# Redesigning a minibinder against a bacterial ABM domain-containing protein

Target sequence: MILVTGSAIARQDSIDEVRRLSLEHVQRSRAEPGCISHAVHVDCENPLKFVFIEQWADRAALLAHFAVPASRGFARALQALVSEPTTLEVYDAARMTGL

Starting binder: SGEDQAEENYENLLVKQMRLMIEELAENESKEDVEEMREAVKKLKERAEEAGLEEQVEAESKLEKIFDIIIEELETGDSSGFMEKIMEIMEQ

Predicted structure:
Amino acid sequence: MILVTGSAIARQDSIDEVRRLSLEHVQRSRAEPGCISHAVHVDCENPLKFVFIEQWADRAALLAHFAVPASRGFARALQALVSEPTTLEVYDAARMTGL
Amino acid sequence: SGEDQAEENYENLLVKQMRLMIEELAENESKEDVEEMREAVKKLKERAEEAGLEEQVEAESKLEKIFDIIIEELETGDSSGFMEKIMEIMEQ
Repeated sequence: MILVTGSAIARQDSIDEVRRLSLEHVQRSRAEPGCISHAVHVDCENPLKFVFIEQWADRAALLAHFAVPASRGFARALQALVSEPTTLEVYDAARMTGL
Repeated sequence: SGEDQAEENYENLLVKQMRLMIEELAENESKEDVEEMREAVKKLKERAEEAGLEEQVEAESKLEKIFDIIIEELETGDSSGFMEKIMEIMEQ
């Protein structure tokens, strides 16, 4: 299972557009084969910070997601709307049993 | 595109991550394990076709080509132009 975390810090004048694009992106991503989950959150301590948390079945599913034109289009559109460089981290992860 | 590469951006992070994952596969996985992943891509593509997800099918078709290139490199040991071929497919 692949865990992905990402963040985007919207400019104050871009909050609504970042929210809209982010929701469209995560909702579309959930229909992709091998997507376990894809969600976006706002940081309680920074209302401009959008945090993405994703789970993918395997590396093949994640690579396919990165290659989808709409996914790359979302990443391009986001660049014009943020005040700081976005982040993306990928982990090979396993759910612990008994939690 | 070269016009958007003067600054670090999110699309460049996605492409960089894809490149790193592909390099790891070619360096650290057996041919048999990469063949298994190639079959997983085929199954993902079949599911995407059944769901009518045209862009997903296009993405998975590109991955099929990429995995075939990785398998050939593992069979022959010839890595000349290997990553250039893969990145060219990703830009189509």

Every structure and every statement about binding here comes from computed predictions of the interface, not from measurement.

## Glu11Trp, Val15Tyr, Met21Gln, Met37Trp

The starting binder, our baseline, receives tryptophan in place of Glu11 and Met37, tyrosine in place of Val15 and glutamine in place of Met21. On the target, Glu11 forms salt bridges with Arg72 and Arg76, Val15 grazes Arg72, Met21 lies against Arg59, Leu62 and Leu63, and Met37 meets Arg59 and Ala60.

The binder's predicted hold loosens greatly, and no reliable pose emerges. Lost charge pairing and a polar amide on a leucine patch are both plausible causes.

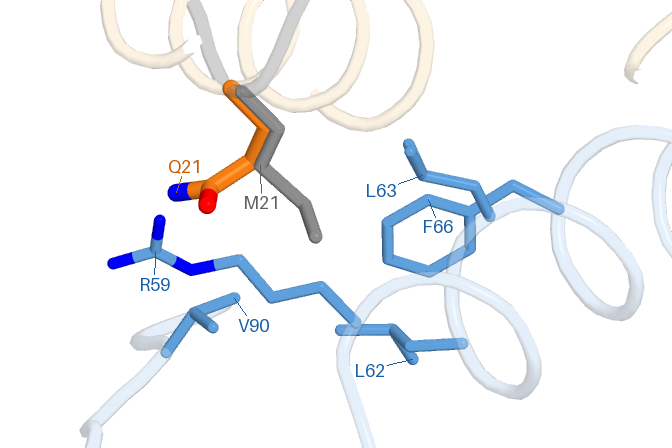
Glutamine in place of Met21 near target Arg59, Leu62 and Leu63, with the old side chain gray, the new orange and target residues blue. Dashes in these pictures mark polar contacts in a single prediction; the text counts only contacts that most of the models share.

## Asn9Ser, Tyr10Arg, Met37Phe, Leu63Lys

This design has serine in place of Asn9, arginine in place of Tyr10, phenylalanine in place of Met37 and lysine in place of binder Leu63. Asn9 skims target Gln79, Tyr10 rests on target Ala75 and Thr86, and binder Leu63, in helix 4, meets target Leu63 and Ala64.

What these substitutions do, basically, is cut predicted binding sharply. The pose is uncertain, but lysine probably suits that nonpolar patch poorly.

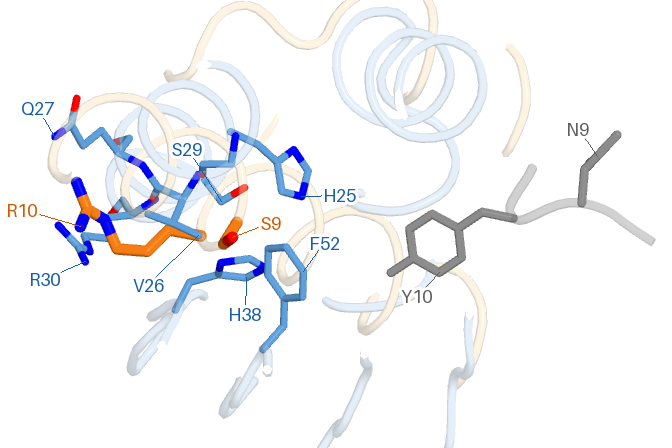
Arginine in place of Tyr10 and serine in place of Asn9, laid onto the baseline pose, with target His25, Val26 and Arg30.

## Met18Leu, Ala59Gly

Leucine goes in place of Met18, which reaches from helix 2 to target Leu63, Phe66 and Ala67. Glycine goes in place of Ala59, which sits against target Ala67 and Val68.

The pair is predicted to be strongly affinity-reducing, with no dependable pose. Branched leucine may fit less well than flexible methionine, while glycine removes a packing methyl and tends to destabilize helices.

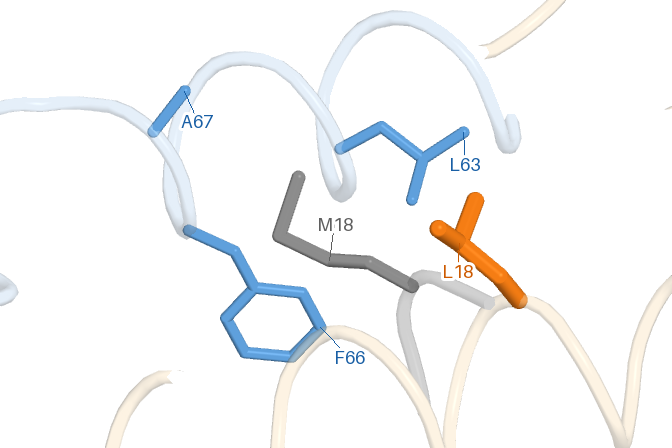
Leucine in place of Met18, with target Leu63, Phe66 and Ala67.

## Gln17Ile, Glu91Tyr

Here we have isoleucine in place of Gln17, which contacts target Phe66, Leu88 and Val90, and tyrosine in place of Glu91, which brushes target Arg72.

The modelled hold is essentially unchanged, and the baseline stays. Ile17 keeps Phe66 and Leu88, Tyr91 leans on Arg72, and binder Leu13 gains target Thr87 and Leu88. Losing Tyr10's packing and Glu11's bridge to Arg72 may offset those gains.

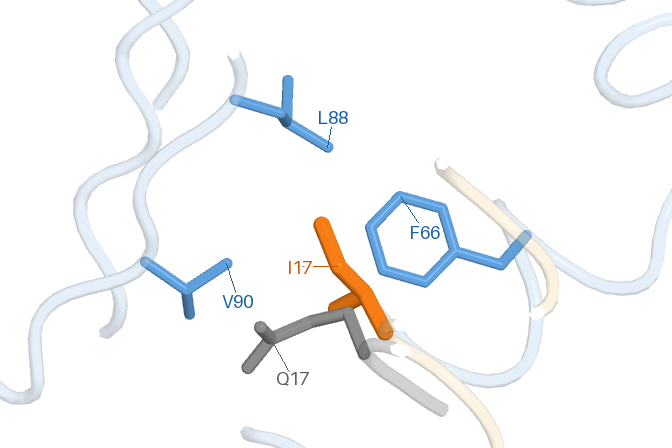
Isoleucine in place of Gln17, with target Phe66, Leu88 and Val90.

## Val15Gln, Leu25Ser, Glu55Tyr, Glu58Phe

The substitutions are glutamine in place of Val15, serine in place of Leu25, tyrosine in place of Glu55 and phenylalanine in place of Glu58. Leu25 grazes target Arg59 and Leu63. Both glutamates lie by target Pro69, and Glu55 hydrogen-bonds to the backbone of target Ala70.

Together they reduce predicted binding severely, leaving no credible pose. Two aromatic rings may crowd Pro69 and disrupt that hydrogen bond.

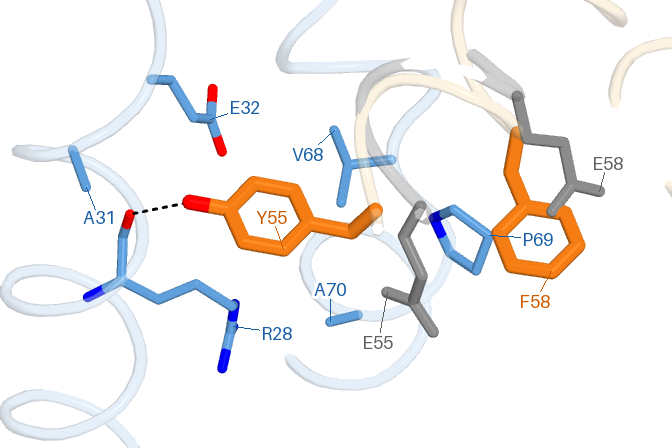
Tyrosine in place of Glu55 and phenylalanine in place of Glu58, with target Val68, Pro69 and Ala70.

## Glu8Asn, Met37Tyr, Val41Met, Arg47Ile

Asparagine goes in place of Glu8, which skims target Gln79. Helix 3 takes tyrosine in place of Met37, methionine in place of Val41 and isoleucine in place of Arg47. The first two of these positions lie by target Ala60, the third against target Pro33.

For the modelled complex, this is a large affinity-reducing change. None of the new residues keeps a steady contact, perhaps because added bulk pushes helix 3 away.

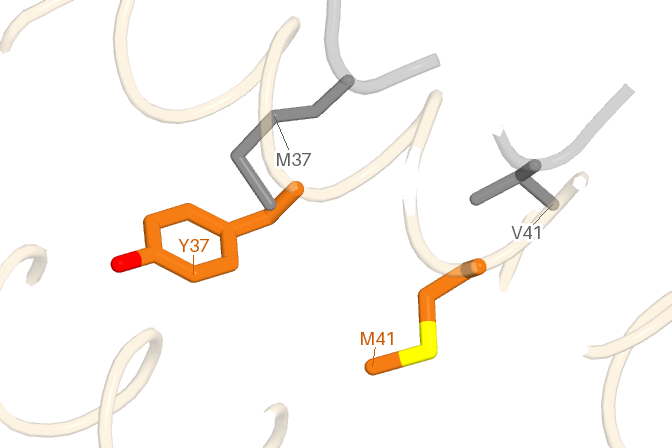
Tyrosine in place of Met37 and methionine in place of Val41, with the baseline laid onto the new pose and no target residue near enough to draw.

## Glu11Leu, Glu24Gly, Glu55Tyr, Leu63His

This design puts leucine in place of Glu11, glycine in place of Glu24, tyrosine in place of Glu55 and histidine in place of binder Leu63. Glu24 has no steady contact; the others engage the target's Arg72 and Arg76, Pro69 and Ala70, and Leu63 and Ala64, respectively.

The predicted hold loosens, and the binder docks differently. Leu11 now meets target Arg59, His63 meets target Arg59, Ala60 and Leu63, and Tyr55 has no partner. Losing polar anchors may explain the shift.

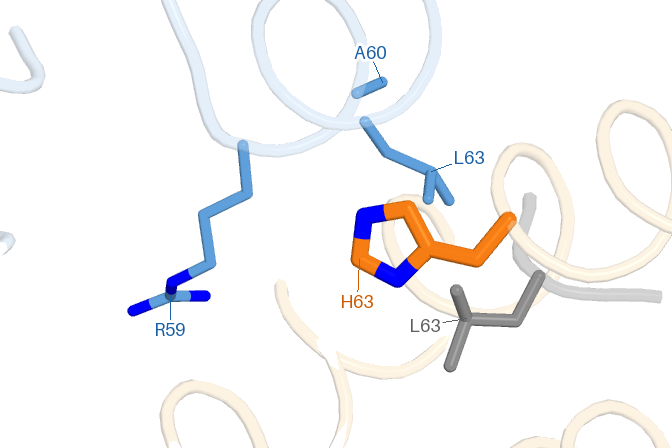
Histidine in place of binder Leu63, with the baseline laid onto the new pose beside target Arg59, Ala60 and Leu63.

## Val41Tyr, Arg47Phe

Helix 3 takes tyrosine in place of Val41, which just reaches target Ala60, and phenylalanine in place of Arg47, which rests on target Pro33.

The effect is to reduce predicted binding. Tyr41 packs against Ala60 and hydrogen-bonds to its backbone, and Phe47 keeps Pro33, but Tyr10's packing and Glu11's bridge to Arg72 disappear. Those losses also accompany Ile17 and Tyr91 at no net cost, so the contacts don't fully explain this.

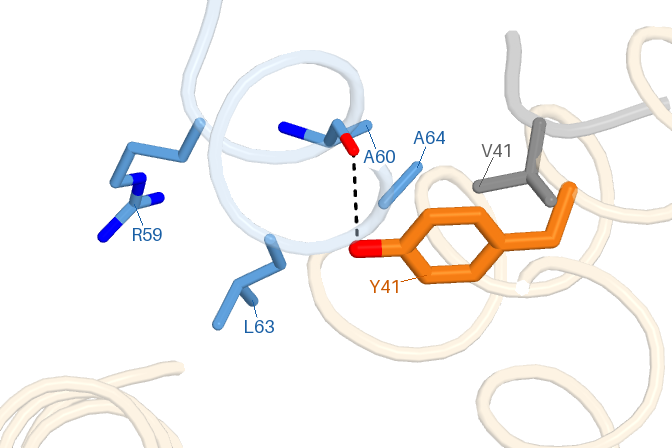
Tyrosine in place of Val41, with target Arg59, Ala60 and Ala64.

## Glu24Arg, Glu29Asp, Arg47Lys, Glu91Arg

Arginine goes in place of Glu24 and Glu91, aspartate in place of Glu29 and lysine in place of Arg47. Glu29 forms a salt bridge with target Arg59, Arg47 touches target Pro33, and the other two make little or no contact.

The variant is predicted to be affinity-reducing. In a different pose, Asp29 pairs with target Arg76 and the other three find no steady partner. Added positive charge probably suits this arginine-rich surface poorly.

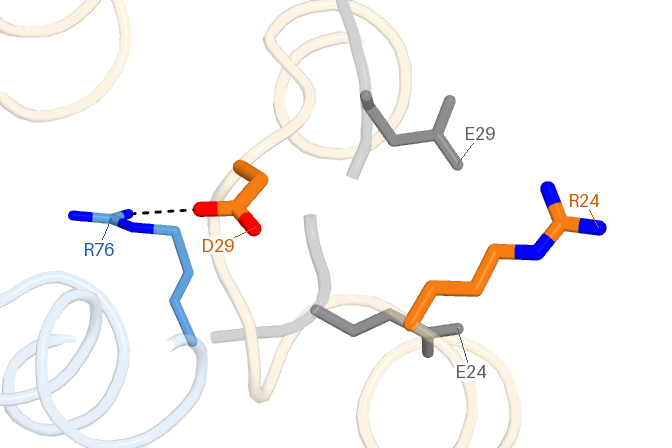
Aspartate in place of Glu29 and arginine in place of Glu24, with the baseline laid onto the new pose beside target Arg76.

## Glu7Val, Glu11Asp, Leu25Phe, Arg47Phe

Here valine is in place of Glu7, aspartate in place of Glu11, and phenylalanine in place of Leu25 and Arg47. Glu7 only skims target Gln79 and Leu25 target Arg59 and Leu63, whereas Glu11 bridges to two target arginines and Arg47 meets target Pro33.

The computed hold loosens. Phe25 settles against Arg59 and Leu63 and Phe47 keeps Pro33, but Asp11 trades both bridges for a backbone hydrogen bond with Gln79. Aspartate may be too short, though Phe47, now in two weaker designs, is also suspect.

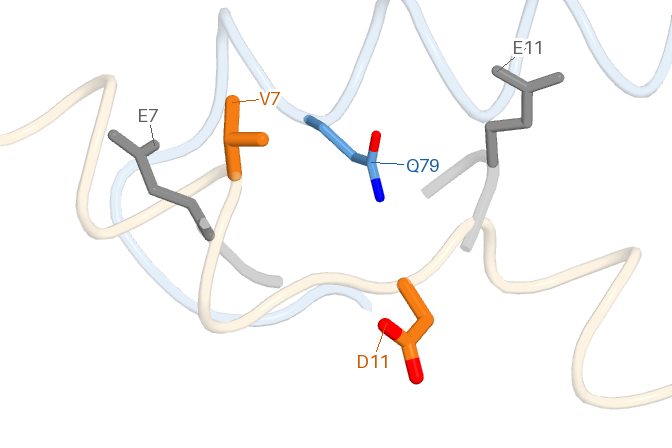
Aspartate in place of Glu11 and valine in place of Glu7, with the baseline laid onto the new pose beside target Gln79.

## Tyr10Gly, Leu13Asp, Leu25Arg, Glu29Lys

This design has glycine in place of Tyr10, aspartate in place of Leu13, arginine in place of Leu25 and lysine in place of Glu29. Tyr10 and Leu13 lie by the target's Thr86 region, and Leu25 and Glu29 by its Arg59.

What this does is slash predicted binding. The binder relocates, and of the four only Arg25 even grazes the target, at Thr86. Repulsion from Arg59 and lost nonpolar packing may both contribute.

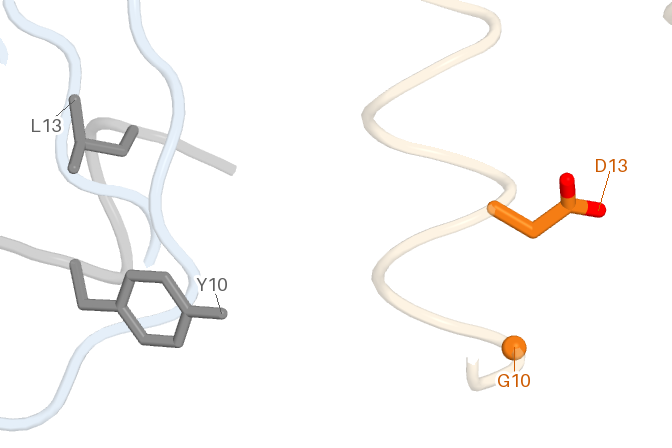
Glycine in place of Tyr10 and aspartate in place of Leu13, with the baseline laid onto the new pose and no target residue near enough to draw.

## Leu14Phe, Leu63Gln

Phenylalanine goes in place of Leu14, which lies against target Phe66, and glutamine in place of binder Leu63, which meets target Leu63 and Ala64.

The change is predicted to be roughly affinity-neutral, and the baseline stays. The pose differs, with Phe14 on target Arg59 and Val90 and Gln63 on target Leu63. New aromatic packing may compensate, so this says little about glutamine in the original pose.

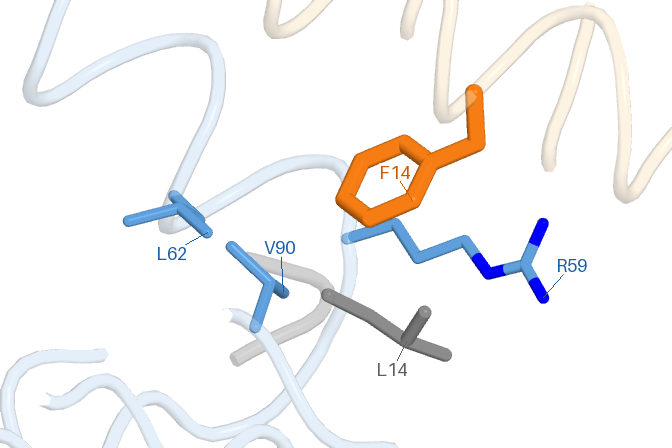
Phenylalanine in place of Leu14, with the baseline laid onto the new pose beside target Arg59, Leu62 and Val90.

## Leu25Met, Phe67Tyr

The substitutions are methionine in place of Leu25 and tyrosine in place of Phe67. Both old residues brush target Leu63, and Leu25 also brushes target Arg59.

The predicted hold loosens. Met25 packs against Arg59, Tyr67 remains marginal, and binder Leu13 gains target Thr87 and Leu88. The contacts don't account for the decline.

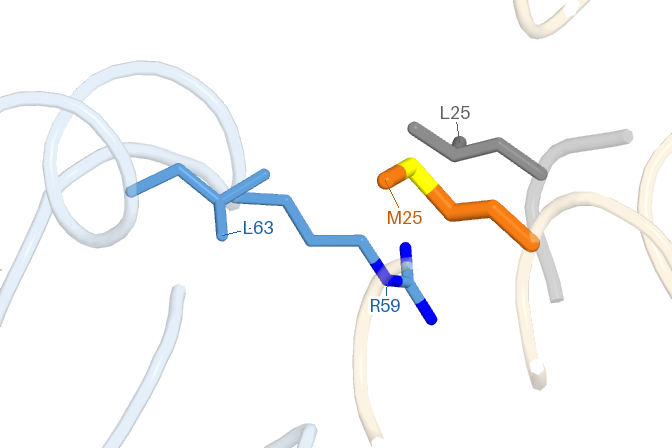
Methionine in place of Leu25, with target Arg59 and Leu63.

## Tyr10Glu, Met18Leu, Ala59Gly, Ser80Lys

Leucine in place of Met18 and glycine in place of Ala59, both facing target Ala67, return. With them come glutamate in place of Tyr10, which rests on target Ala75 and Thr86, and lysine in place of Ser80, which has no steady contact.

The set greatly reduces predicted binding and gives no reliable pose. The recurring pair does that alone, so we learn little about the additions.

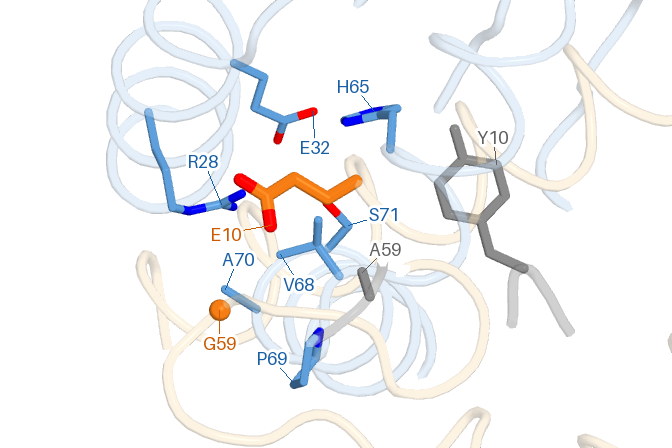
Glutamate in place of Tyr10 and glycine in place of Ala59, laid onto the baseline pose, with target Val68, Pro69 and Ala70.

## Met37Leu, Leu63Pro

Leucine goes in place of Met37, next to target Arg59 and Ala60, and proline in place of binder Leu63, next to target Leu63 and Ala64.

This is predicted to be heavily affinity-reducing, and the pose is unresolved. Proline probably distorts helix 4, although every design replacing Met37 has also fared poorly.

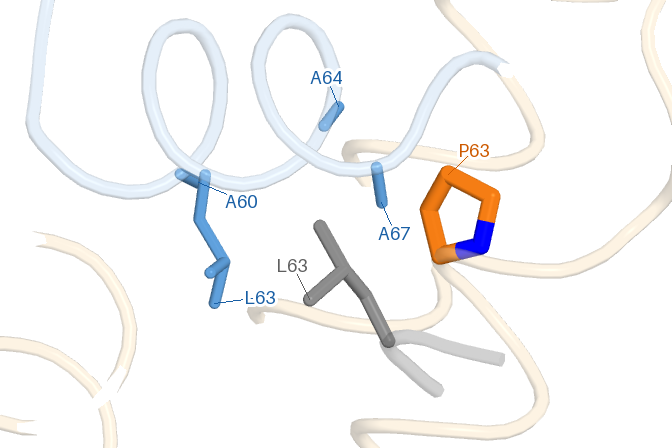
Proline in place of binder Leu63, with target Ala60, Leu63, Ala64 and Ala67.

## Val41Trp, Ala48Trp

Helix 3 receives tryptophan in place of both Val41, which grazes target Ala60, and Ala48, which sits against target Pro33.

The modelled hold loosens dramatically, with no trustworthy pose. There is probably too little room for two indole rings along this face.

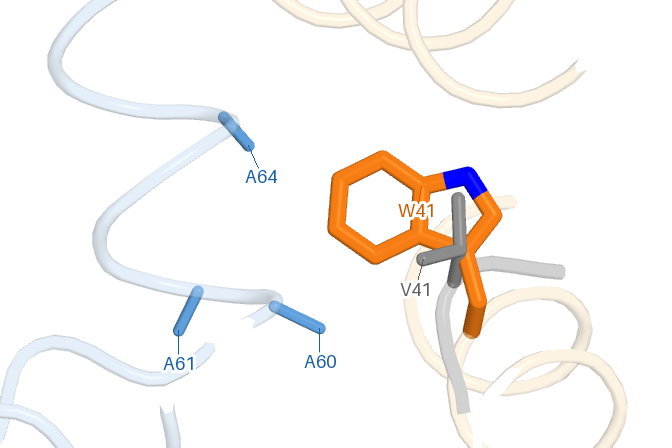
Tryptophan in place of Val41, with target Ala60, Ala61 and Ala64.

## Val41Ala, Glu55Gln

Here alanine is in place of Val41, beside target Ala60, and glutamine is in place of Glu55, which touches target Pro69 and hydrogen-bonds to the target's Ala70 backbone.

What the pair does is boost predicted binding, and it becomes the baseline. Gln55 keeps both interactions and adds packing against Ala70, while binder Glu58 and Leu13 close onto target Pro69 and Leu88, respectively. Ala41 makes no steady contact, and helix 3 loses some packing. A neutral amide may suit this site better, or less bulk may ease seating; the two can't be separated.

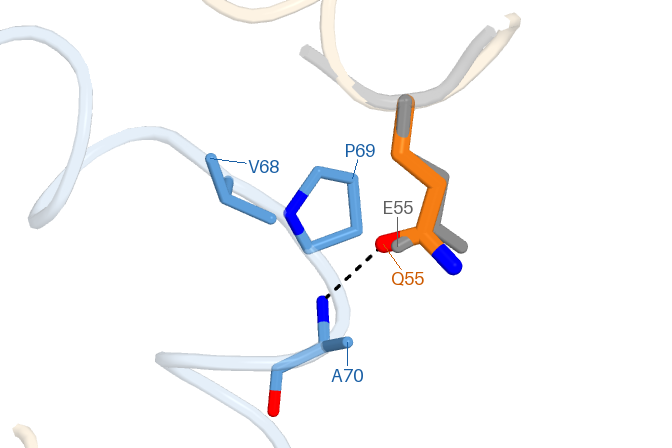
Glutamine in place of Glu55, with target Val68, Pro69 and Ala70.

## Glu11Gln, Met37Lys, Gln55Lys, Phe67Met

The new baseline receives glutamine in place of Glu11, lysine in place of Met37 and Gln55, and methionine in place of Phe67. Glu11 still bridges to target Arg72 and Arg76, Gln55 holds target Pro69 and Ala70, and the other two skim target Ala60.

The variant is predicted to be sharply affinity-reducing, without a settled pose. Removing an acid and adding two lysines likely works against the target's arginines.

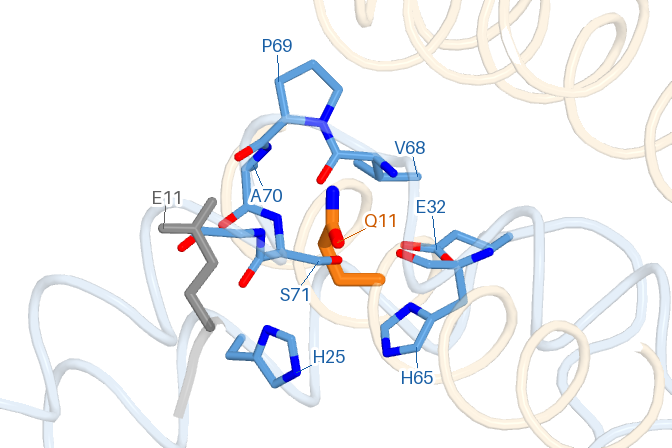
Glutamine in place of Glu11, laid onto the baseline pose, with target Pro69, Ser71 and Arg72.

## Gln17Val, Lys31Leu, Met90Leu, Glu91Asn

This design has valine in place of Gln17, leucine in place of Lys31 and Met90, and asparagine in place of Glu91. Gln17 contacts target Phe66, Leu88 and Val90, Met90 makes a backbone hydrogen bond with target Arg72, and the other two lack steady contacts.

The predicted hold tightens, and all four are kept. Val17 packs against Leu88 alone, Leu90 retains the hydrogen bond, Asn91 brushes Arg72, Leu31 stays clear, and binder Met18 regains target Ala67. Compact valine may let helix 2 seat better, but no substitution is isolated.

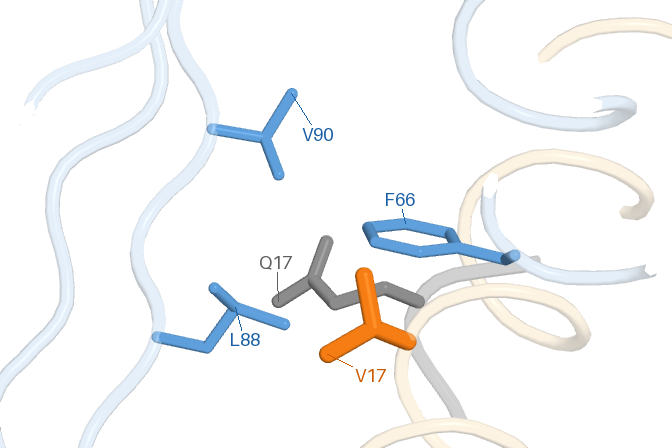
Valine in place of Gln17, with target Phe66, Leu88 and Val90.

## What the target asks of a binder

The best design carries Val17, Leu31, Ala41, Gln55, Leu90 and Asn91. It is predicted to bind far better than the start, with a confidently modelled interface.

Final binder: SGEDQAEENYENLLVKVMRLMIEELAENESLEDVEEMREAAKKLKERAEEAGLEQQVEAESKLEKIFDIIIEELETGDSSGFMEKIMEILNQ

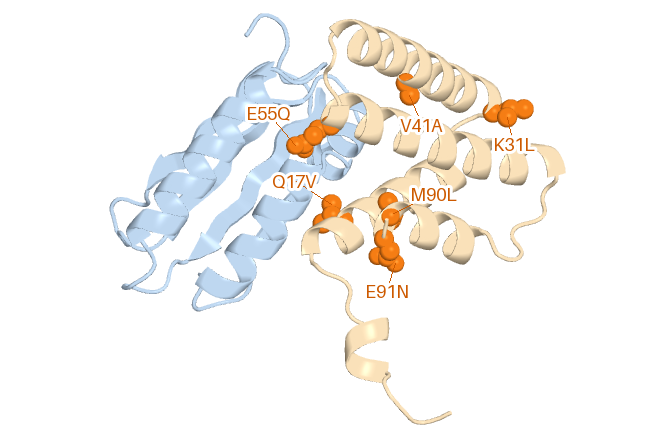
The final complex, target pale blue and binder pale orange, with side chains that differ from the start as orange spheres.

The predictions favor a nonpolar stripe on binder helix 2. Leu13 and Val17 meet target Leu88, Leu14 and Met18 meet target Phe66, and Met18, Met21 and Ile22 cover target Leu63. On helix 4, small Ala59 and aliphatic Leu63 fit the target surface around Ala64, while Gln55 supplies a hydrogen bond to the target's Ala70 backbone. Binder Leu44 and Gln56 rest on target Pro33.

At the rim, the models favor acids, with binder Glu24 and Glu29 pairing with target Arg59. Glu11's salt bridges are absent from the final interface, so they may be dispensable, although every design replacing it scores as a weaker predicted binder.

The predictions disfavor added positive charge near the target's arginines, bulky residues at binder positions 41, 48 and 55, and glycine or proline in helix 4. They also argue for leaving Met18 and Met37 alone. Since the substitutions always come in groups, these preferences are inferences, and extra contacts alone are no assurance of better predicted binding.